Client: My target is a Paenibacillus ChbG/HpnK family deacetylase, possibly just one domain of it: MSKVVFWDMGYGGSAEVAAAFGVQGGLHEKYHLLLMNCGAAGTGIEEGFSLRDKEMEDDLGLPVQDHGMEALIRLAESERLLQADMKDYTYPLLPGRLDMVDGLKPVGAGTSEMLLSAELGAILNIAERYYDIIVMQLSGVHALVQNNWLPRSEDTLVAVLRQNRVELDTFFEMNGSMERTDSEMPQAIVIHQYDAASKWSLQNIKRRYNCEVPMIGIPYHTEFSDAWNGQDIIAFFRRYRLLKGRGYEREQFLFSCKELVRLALSSKERASDTALDSNVKGA

My starting minibinder is: GSAFVRMLRRLLRRASRKAAREGKKLLREYEREMNKDKKNTKKIRKLERQIVRLFERIIRDIMRRS

Where does it sit?

Consultant: Its first and third helices lie against a partly hydrophobic site that includes the target's Tyr11, Val141, Leu144, Val145, Thr170, Glu173 and Met174. All the structures and binding outcomes here are computed predictions, with nothing measured.

Client: I need a binder at least as good as the starting one. Does Ala3Tyr clear that bar?

Consultant: Yes, and it is predicted to surpass it. Ala3, in the first helix, only grazes the target's Glu184. Tyrosine lies against Glu184 and Met185 and hydrogen-bonds to Asn175, so its longer reach probably helps. This mutant becomes the parent sequence.

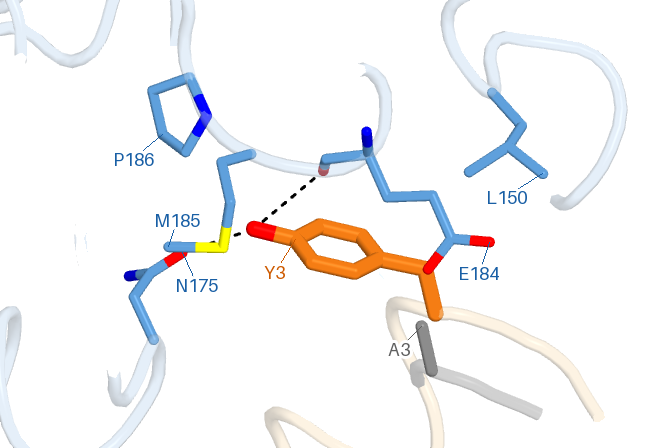
Ala3Tyr near the target's Asn175, Glu184 and Met185, with the old side chain gray, the new one orange and target residues blue. Dashes in these pictures mark polar contacts in a single prediction; some don't hold up in repeat predictions, and the text doesn't count them.

Client: Any binding benefit from Arg14Leu?

Consultant: Yes, a predicted benefit. Arg14, further along that helix, touches the target's Asp169, Thr170 and Glu173 and hydrogen-bonds to Thr170. Leucine keeps only the packing against Thr170 and Glu173, suggesting that a compact nonpolar group suits this spot. The replacement carries forward.

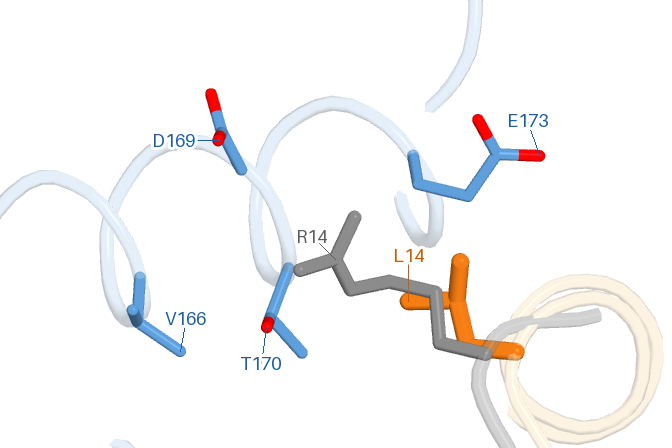
Arg14Leu beside the target's Asp169, Thr170 and Glu173.

Client: Does Ser2Pro+Met7Gln damage binding?

Consultant: It doesn't; predicted binding improves. Position 2, in the opening loop, stays clear of the target. At position 7, methionine's contacts with the target's Trp7 and Met174 give way to a glutamine hydrogen bond with Asn175. Pairing two amides may help, though the replacements' effects can't be separated. Both join the parent sequence.

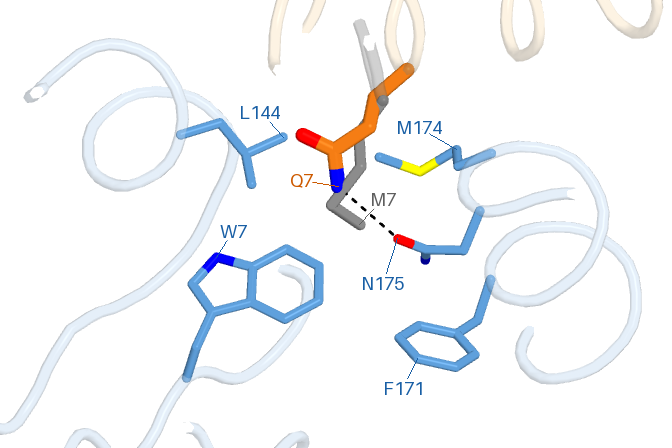
Met7Gln among the target's Trp7, Met174 and Asn175.

Client: Is Arg10Tyr at least as good as the parent sequence?

Consultant: No, it is predicted to fall far short. Arg10, in the first helix, rests on the target's Met174 and hydrogen-bonds to the backbone of Asn175. The mutant can't be placed reliably on the target, so a poor fit for the rigid ring is only a guess.

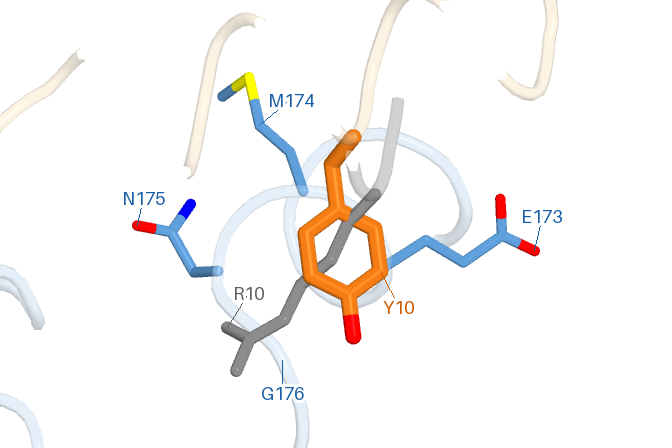
Arg10Tyr near the target's Glu173, Met174 and Asn175.

Client: Any benefit from Glu48Ile+Arg60Val, in the third helix?

Consultant: None; the pair is a predicted liability. Isoleucine keeps Glu48's contact with the target's Val145 and adds Met114, while the binder's Val52 loses Val145. Position 60 skims the target's Tyr11 either way. Both new residues are beta-branched, which might unsettle the helix.

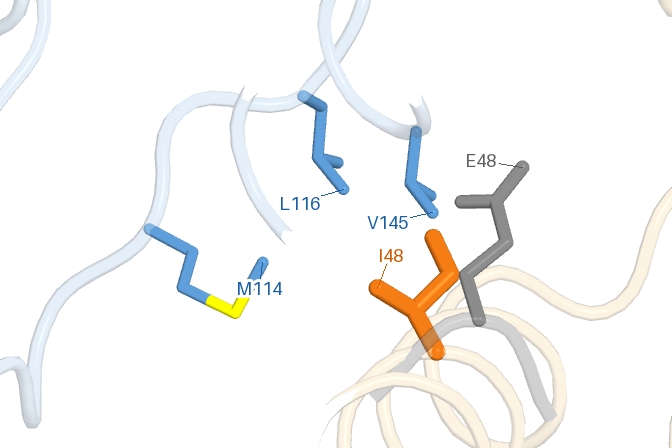
Glu48Ile beside the target's Met114, Leu116 and Val145.

Client: Does Arg6Lys+Ile59Leu harm binding?

Consultant: It doesn't; modelled binding improves. Neither residue at position 6 engages the target consistently. At 59, in the third helix, isoleucine touches the target's Tyr11, whereas leucine meets Met9. Leucine's shape may suit that hydrophobic patch, though its contribution isn't isolated. The binder's Arg10 also gains a hydrogen bond to the target's Met174 backbone. Both replacements carry forward.

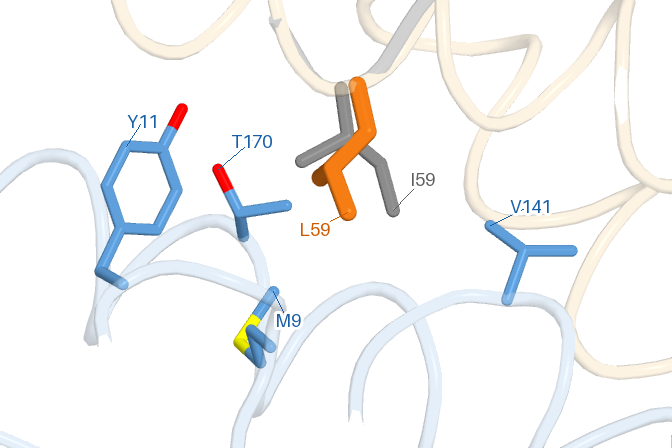
Ile59Leu near the target's Met9, Tyr11 and Val141.

Client: Does Gln7Asn+Glu48Arg measure up to the parent sequence?

Consultant: No, it falls well below it in the prediction. Asn7 still hydrogen-bonds to the target's Asn175 and adds Met174, and Arg48 still touches Val145. However, the binder's Leu8 loses Val141, Leu59 loses Met9 and Arg10 loses its bond to Met174. The shorter amide or the reversed charge could be shifting the fit.

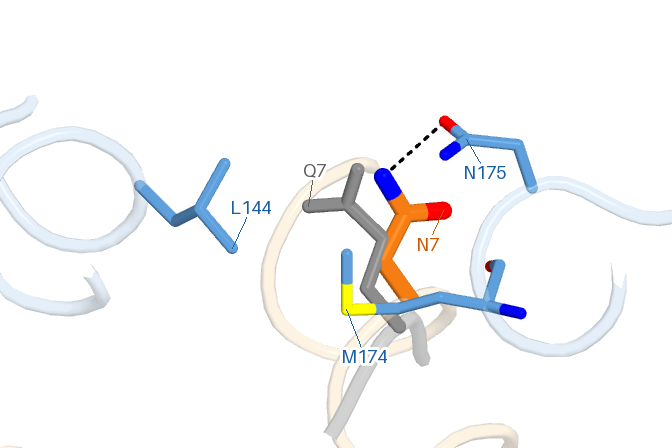
Gln7Asn beside the target's Leu144, Met174 and Asn175.

Client: Is anything gained with Lys24Arg?

Consultant: No predicted benefit, and no real harm. This second-helix position makes no lasting target contact with either residue, and the charge is conserved. The parent sequence keeps lysine.

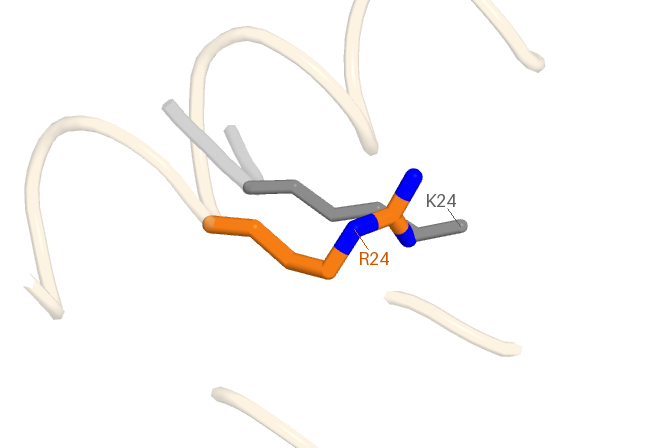
Lys24Arg, with no target residue near enough to show.

Client: Does Phe4Tyr damage binding?

Consultant: It does; predicted binding suffers badly. Phe4, in the first helix, sits against the target's Leu144 and Val145. Tyrosine keeps Leu144 but trades Val145 for Asn147, and the binder's Leu8 loses Val141. The added hydroxyl may push the ring off its hydrophobic seat.

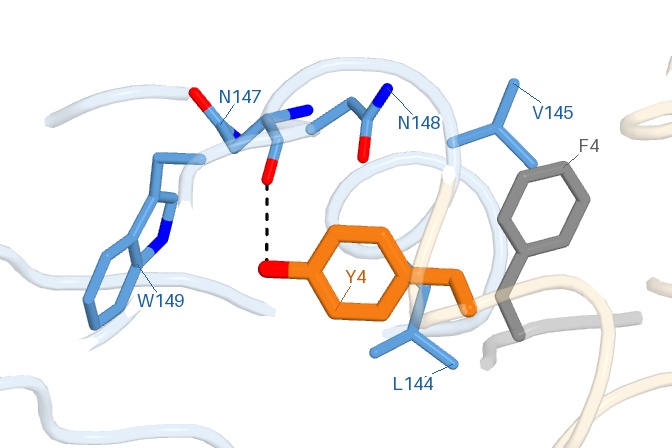
Phe4Tyr near the target's Leu144, Val145 and Asn147.

Client: Does Leu12Ala+Asp37Lys clear the bar?

Consultant: No, it is predicted to miss by a wide margin. Neither position, in the first helix and a loop respectively, holds a target contact before or after. The binder's Arg10 loses its bond to the target's Met174, but contacts explain little here. The binder's own fold may be disturbed.

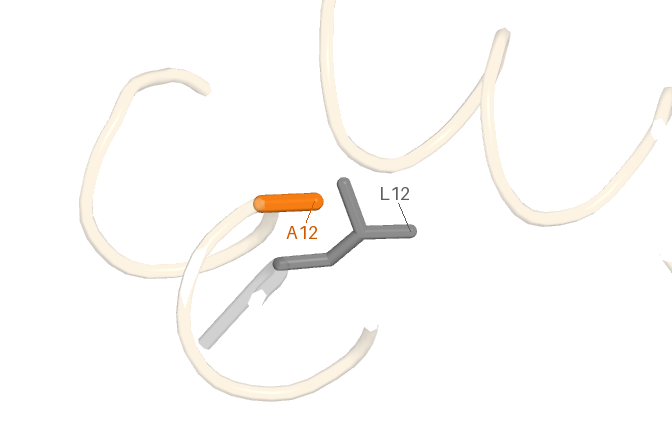
Leu12Ala, with the old binder overlaid on the new pose and no target residue near enough to show.

Client: Any benefit from Phe4Ile?

Consultant: None; it is a large predicted liability. Isoleucine still touches the target's Leu144 and Val145, but the binder's Leu8 moves from Val141 to Leu144, and Leu59 loses Met9. Taken with the tyrosine result, this suggests position 4 needs both phenylalanine's shape and its nonpolar character.

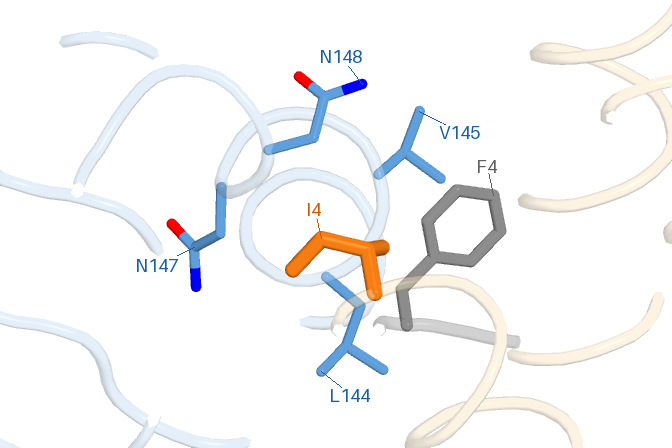
Phe4Ile beside the target's Leu144 and Val145.

Client: Does Arg10Gly+Ile62Val hurt binding?

Consultant: It does; computed binding suffers. Glycine gives up Arg10's backbone bond to the target's Met174 and most of its contact with Glu173 and Met174. In the third helix, Ile62 brushes the target's Val166 and Thr170, while valine settles against Thr170. Either replacement could contribute.

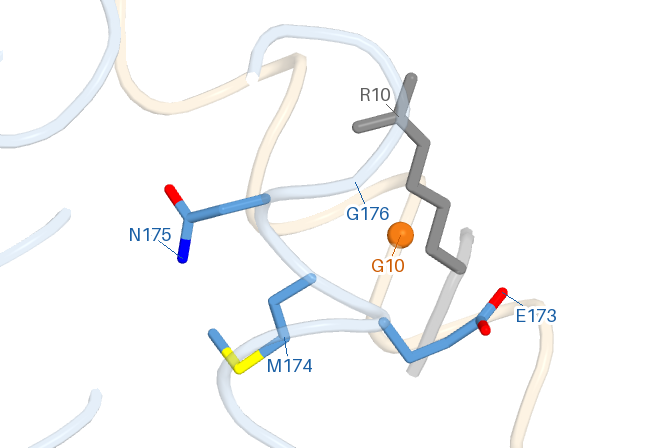
Arg10Gly near the target's Glu173 and Met174.

Client: Is Gln7Trp at least a match for the parent sequence?

Consultant: No, it is predicted to fall short. Tryptophan touches the target's Trp7, Leu144, Met174, Asn175 and Pro186, but lacks glutamine's hydrogen bond to Asn175. A well-placed polar group seems more useful here than bulk.

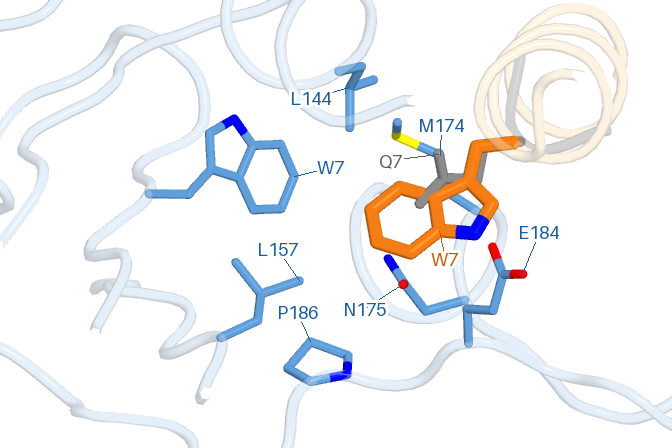
Gln7Trp among the target's Trp7, Leu144, Met174, Asn175 and Pro186.

Client: Does Arg53Val bring any benefit?

Consultant: Neither benefit nor harm is predicted. Valine drops this third-helix position's salt bridge with the target's Glu113. That bridge may be dispensable because the binder's Arg49 also pairs with Glu113. The parent sequence stays.

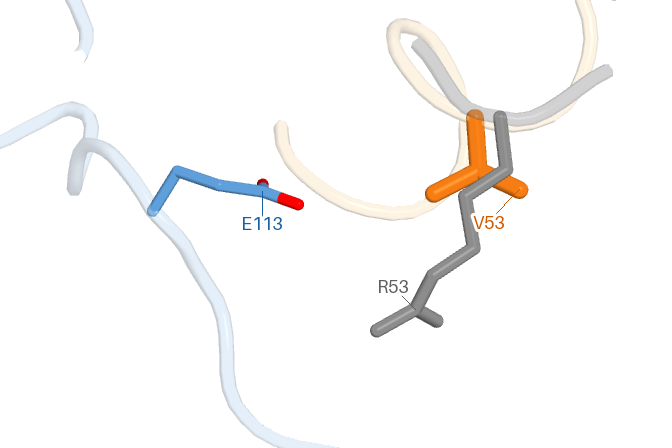
Arg53Val near the target's Glu113.

Client: Does Ile51Tyr damage binding?

Consultant: It does; modelled binding drops sharply. Ile51, in the third helix, lightly touches the target's Val141 and Val145. Tyrosine leans on Val145, while the binder's Phe4 loses that contact, Leu8 loses Val141 and Gln7 loses its hydrogen bond to Asn175. The ring probably crowds the first helix.

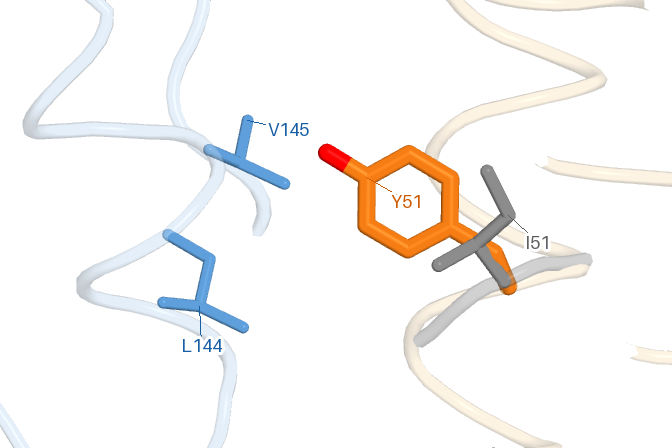
Ile51Tyr beside the target's Leu144 and Val145.

Client: Does Arg10Gly+Ala15Gly reach the parent sequence's level?

Consultant: No, it is predicted to land far below. Gly10 again gives up most contact with the target's Glu173 and Met174. Position 15, just past the first helix, stays off the target with either residue. Two nearby glycines may make this stretch too flexible.

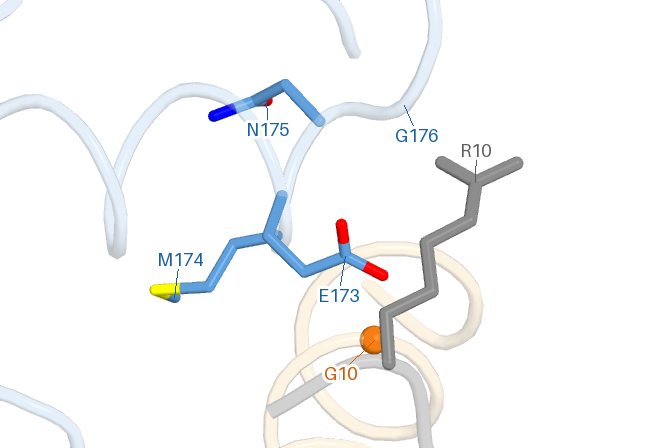
Arg10Gly beside the target's Glu173, Met174 and Asn175.

Client: Any benefit from Arg10Gly+Arg60Ala?

Consultant: No benefit and no harm, as predicted binding stays about level. Gly10 sheds the same contacts, and Ala60 just grazes the target's Tyr11, where arginine has no stable contact. New hydrogen bonds, from the binder's Tyr3 to the target's Asn175 and from Arg13 to the Glu173 backbone, may compensate. Arg10 is thus not indispensable, and the partner replacements may explain much of the other Arg10Gly mutants' losses. The parent sequence is unchanged.

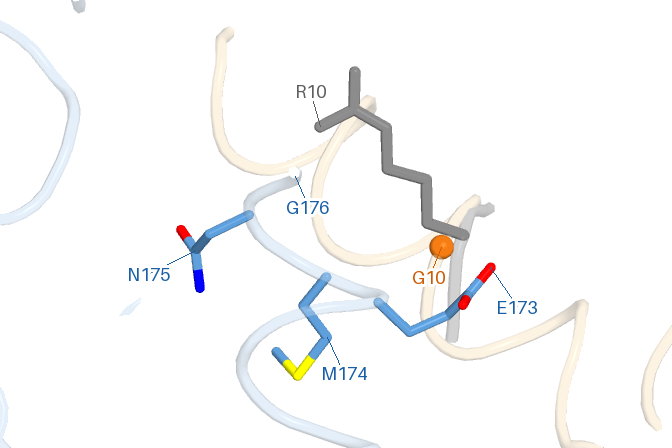
Arg10Gly near the target's Glu173, Met174 and Gly176.

Client: Which design is best overall?

Consultant: The one carrying Ser2Pro+Ala3Tyr+Arg6Lys+Met7Gln+Arg14Leu+Ile59Leu. It has a confidently modelled interface and is predicted to bind far better than the start: GPYFVKQLRRLLRLASRKAAREGKKLLREYEREMNKDKKNTKKIRKLERQIVRLFERILRDIMRRS

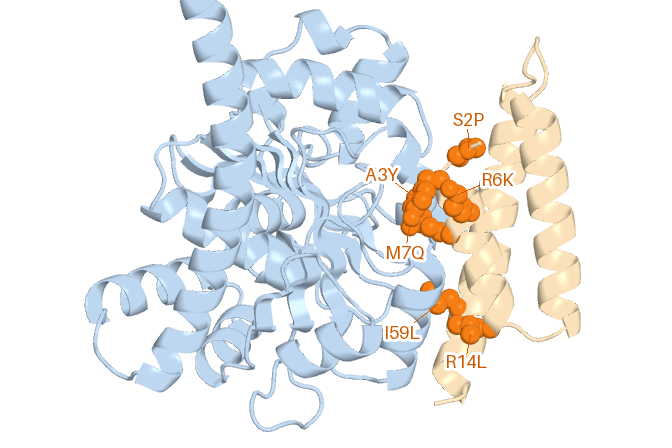
The final complex, with the target pale blue, the binder pale orange and side chains that differ from the start as orange spheres.

Client: What does this target want from a binder?

Consultant: On the binder's first helix, the predictions favor Phe4 against the target's Leu144 and Val145, Tyr3 reaching Glu184 and Met185, and Gln7 hydrogen-bonding to Asn175. They favor compact nonpolar Leu14 over arginine against Thr170 and Glu173. Leu8 and Leu11 cover the target's Val141 and Met174, while Arg10 and Arg13 add polar links to Met174 and Glu173.

On the third helix, the favored design sets hydrophobic Val52, Phe55, Leu59 and Met63 against the target's Val145, Val141, Met9 and Tyr11, respectively. The binder's Glu56 hydrogen-bonds to the target's backbone at Val141 and His142. Binder positions 24 and 53 tolerate the replacements tried.

The predictions argue against tyrosine or isoleucine at binder position 4, tryptophan at 7 and tyrosine at 10 or 51. They also suggest caution with Glu48, replaced only in unfavorable pairs, and with residues away from the interface that may support the fold.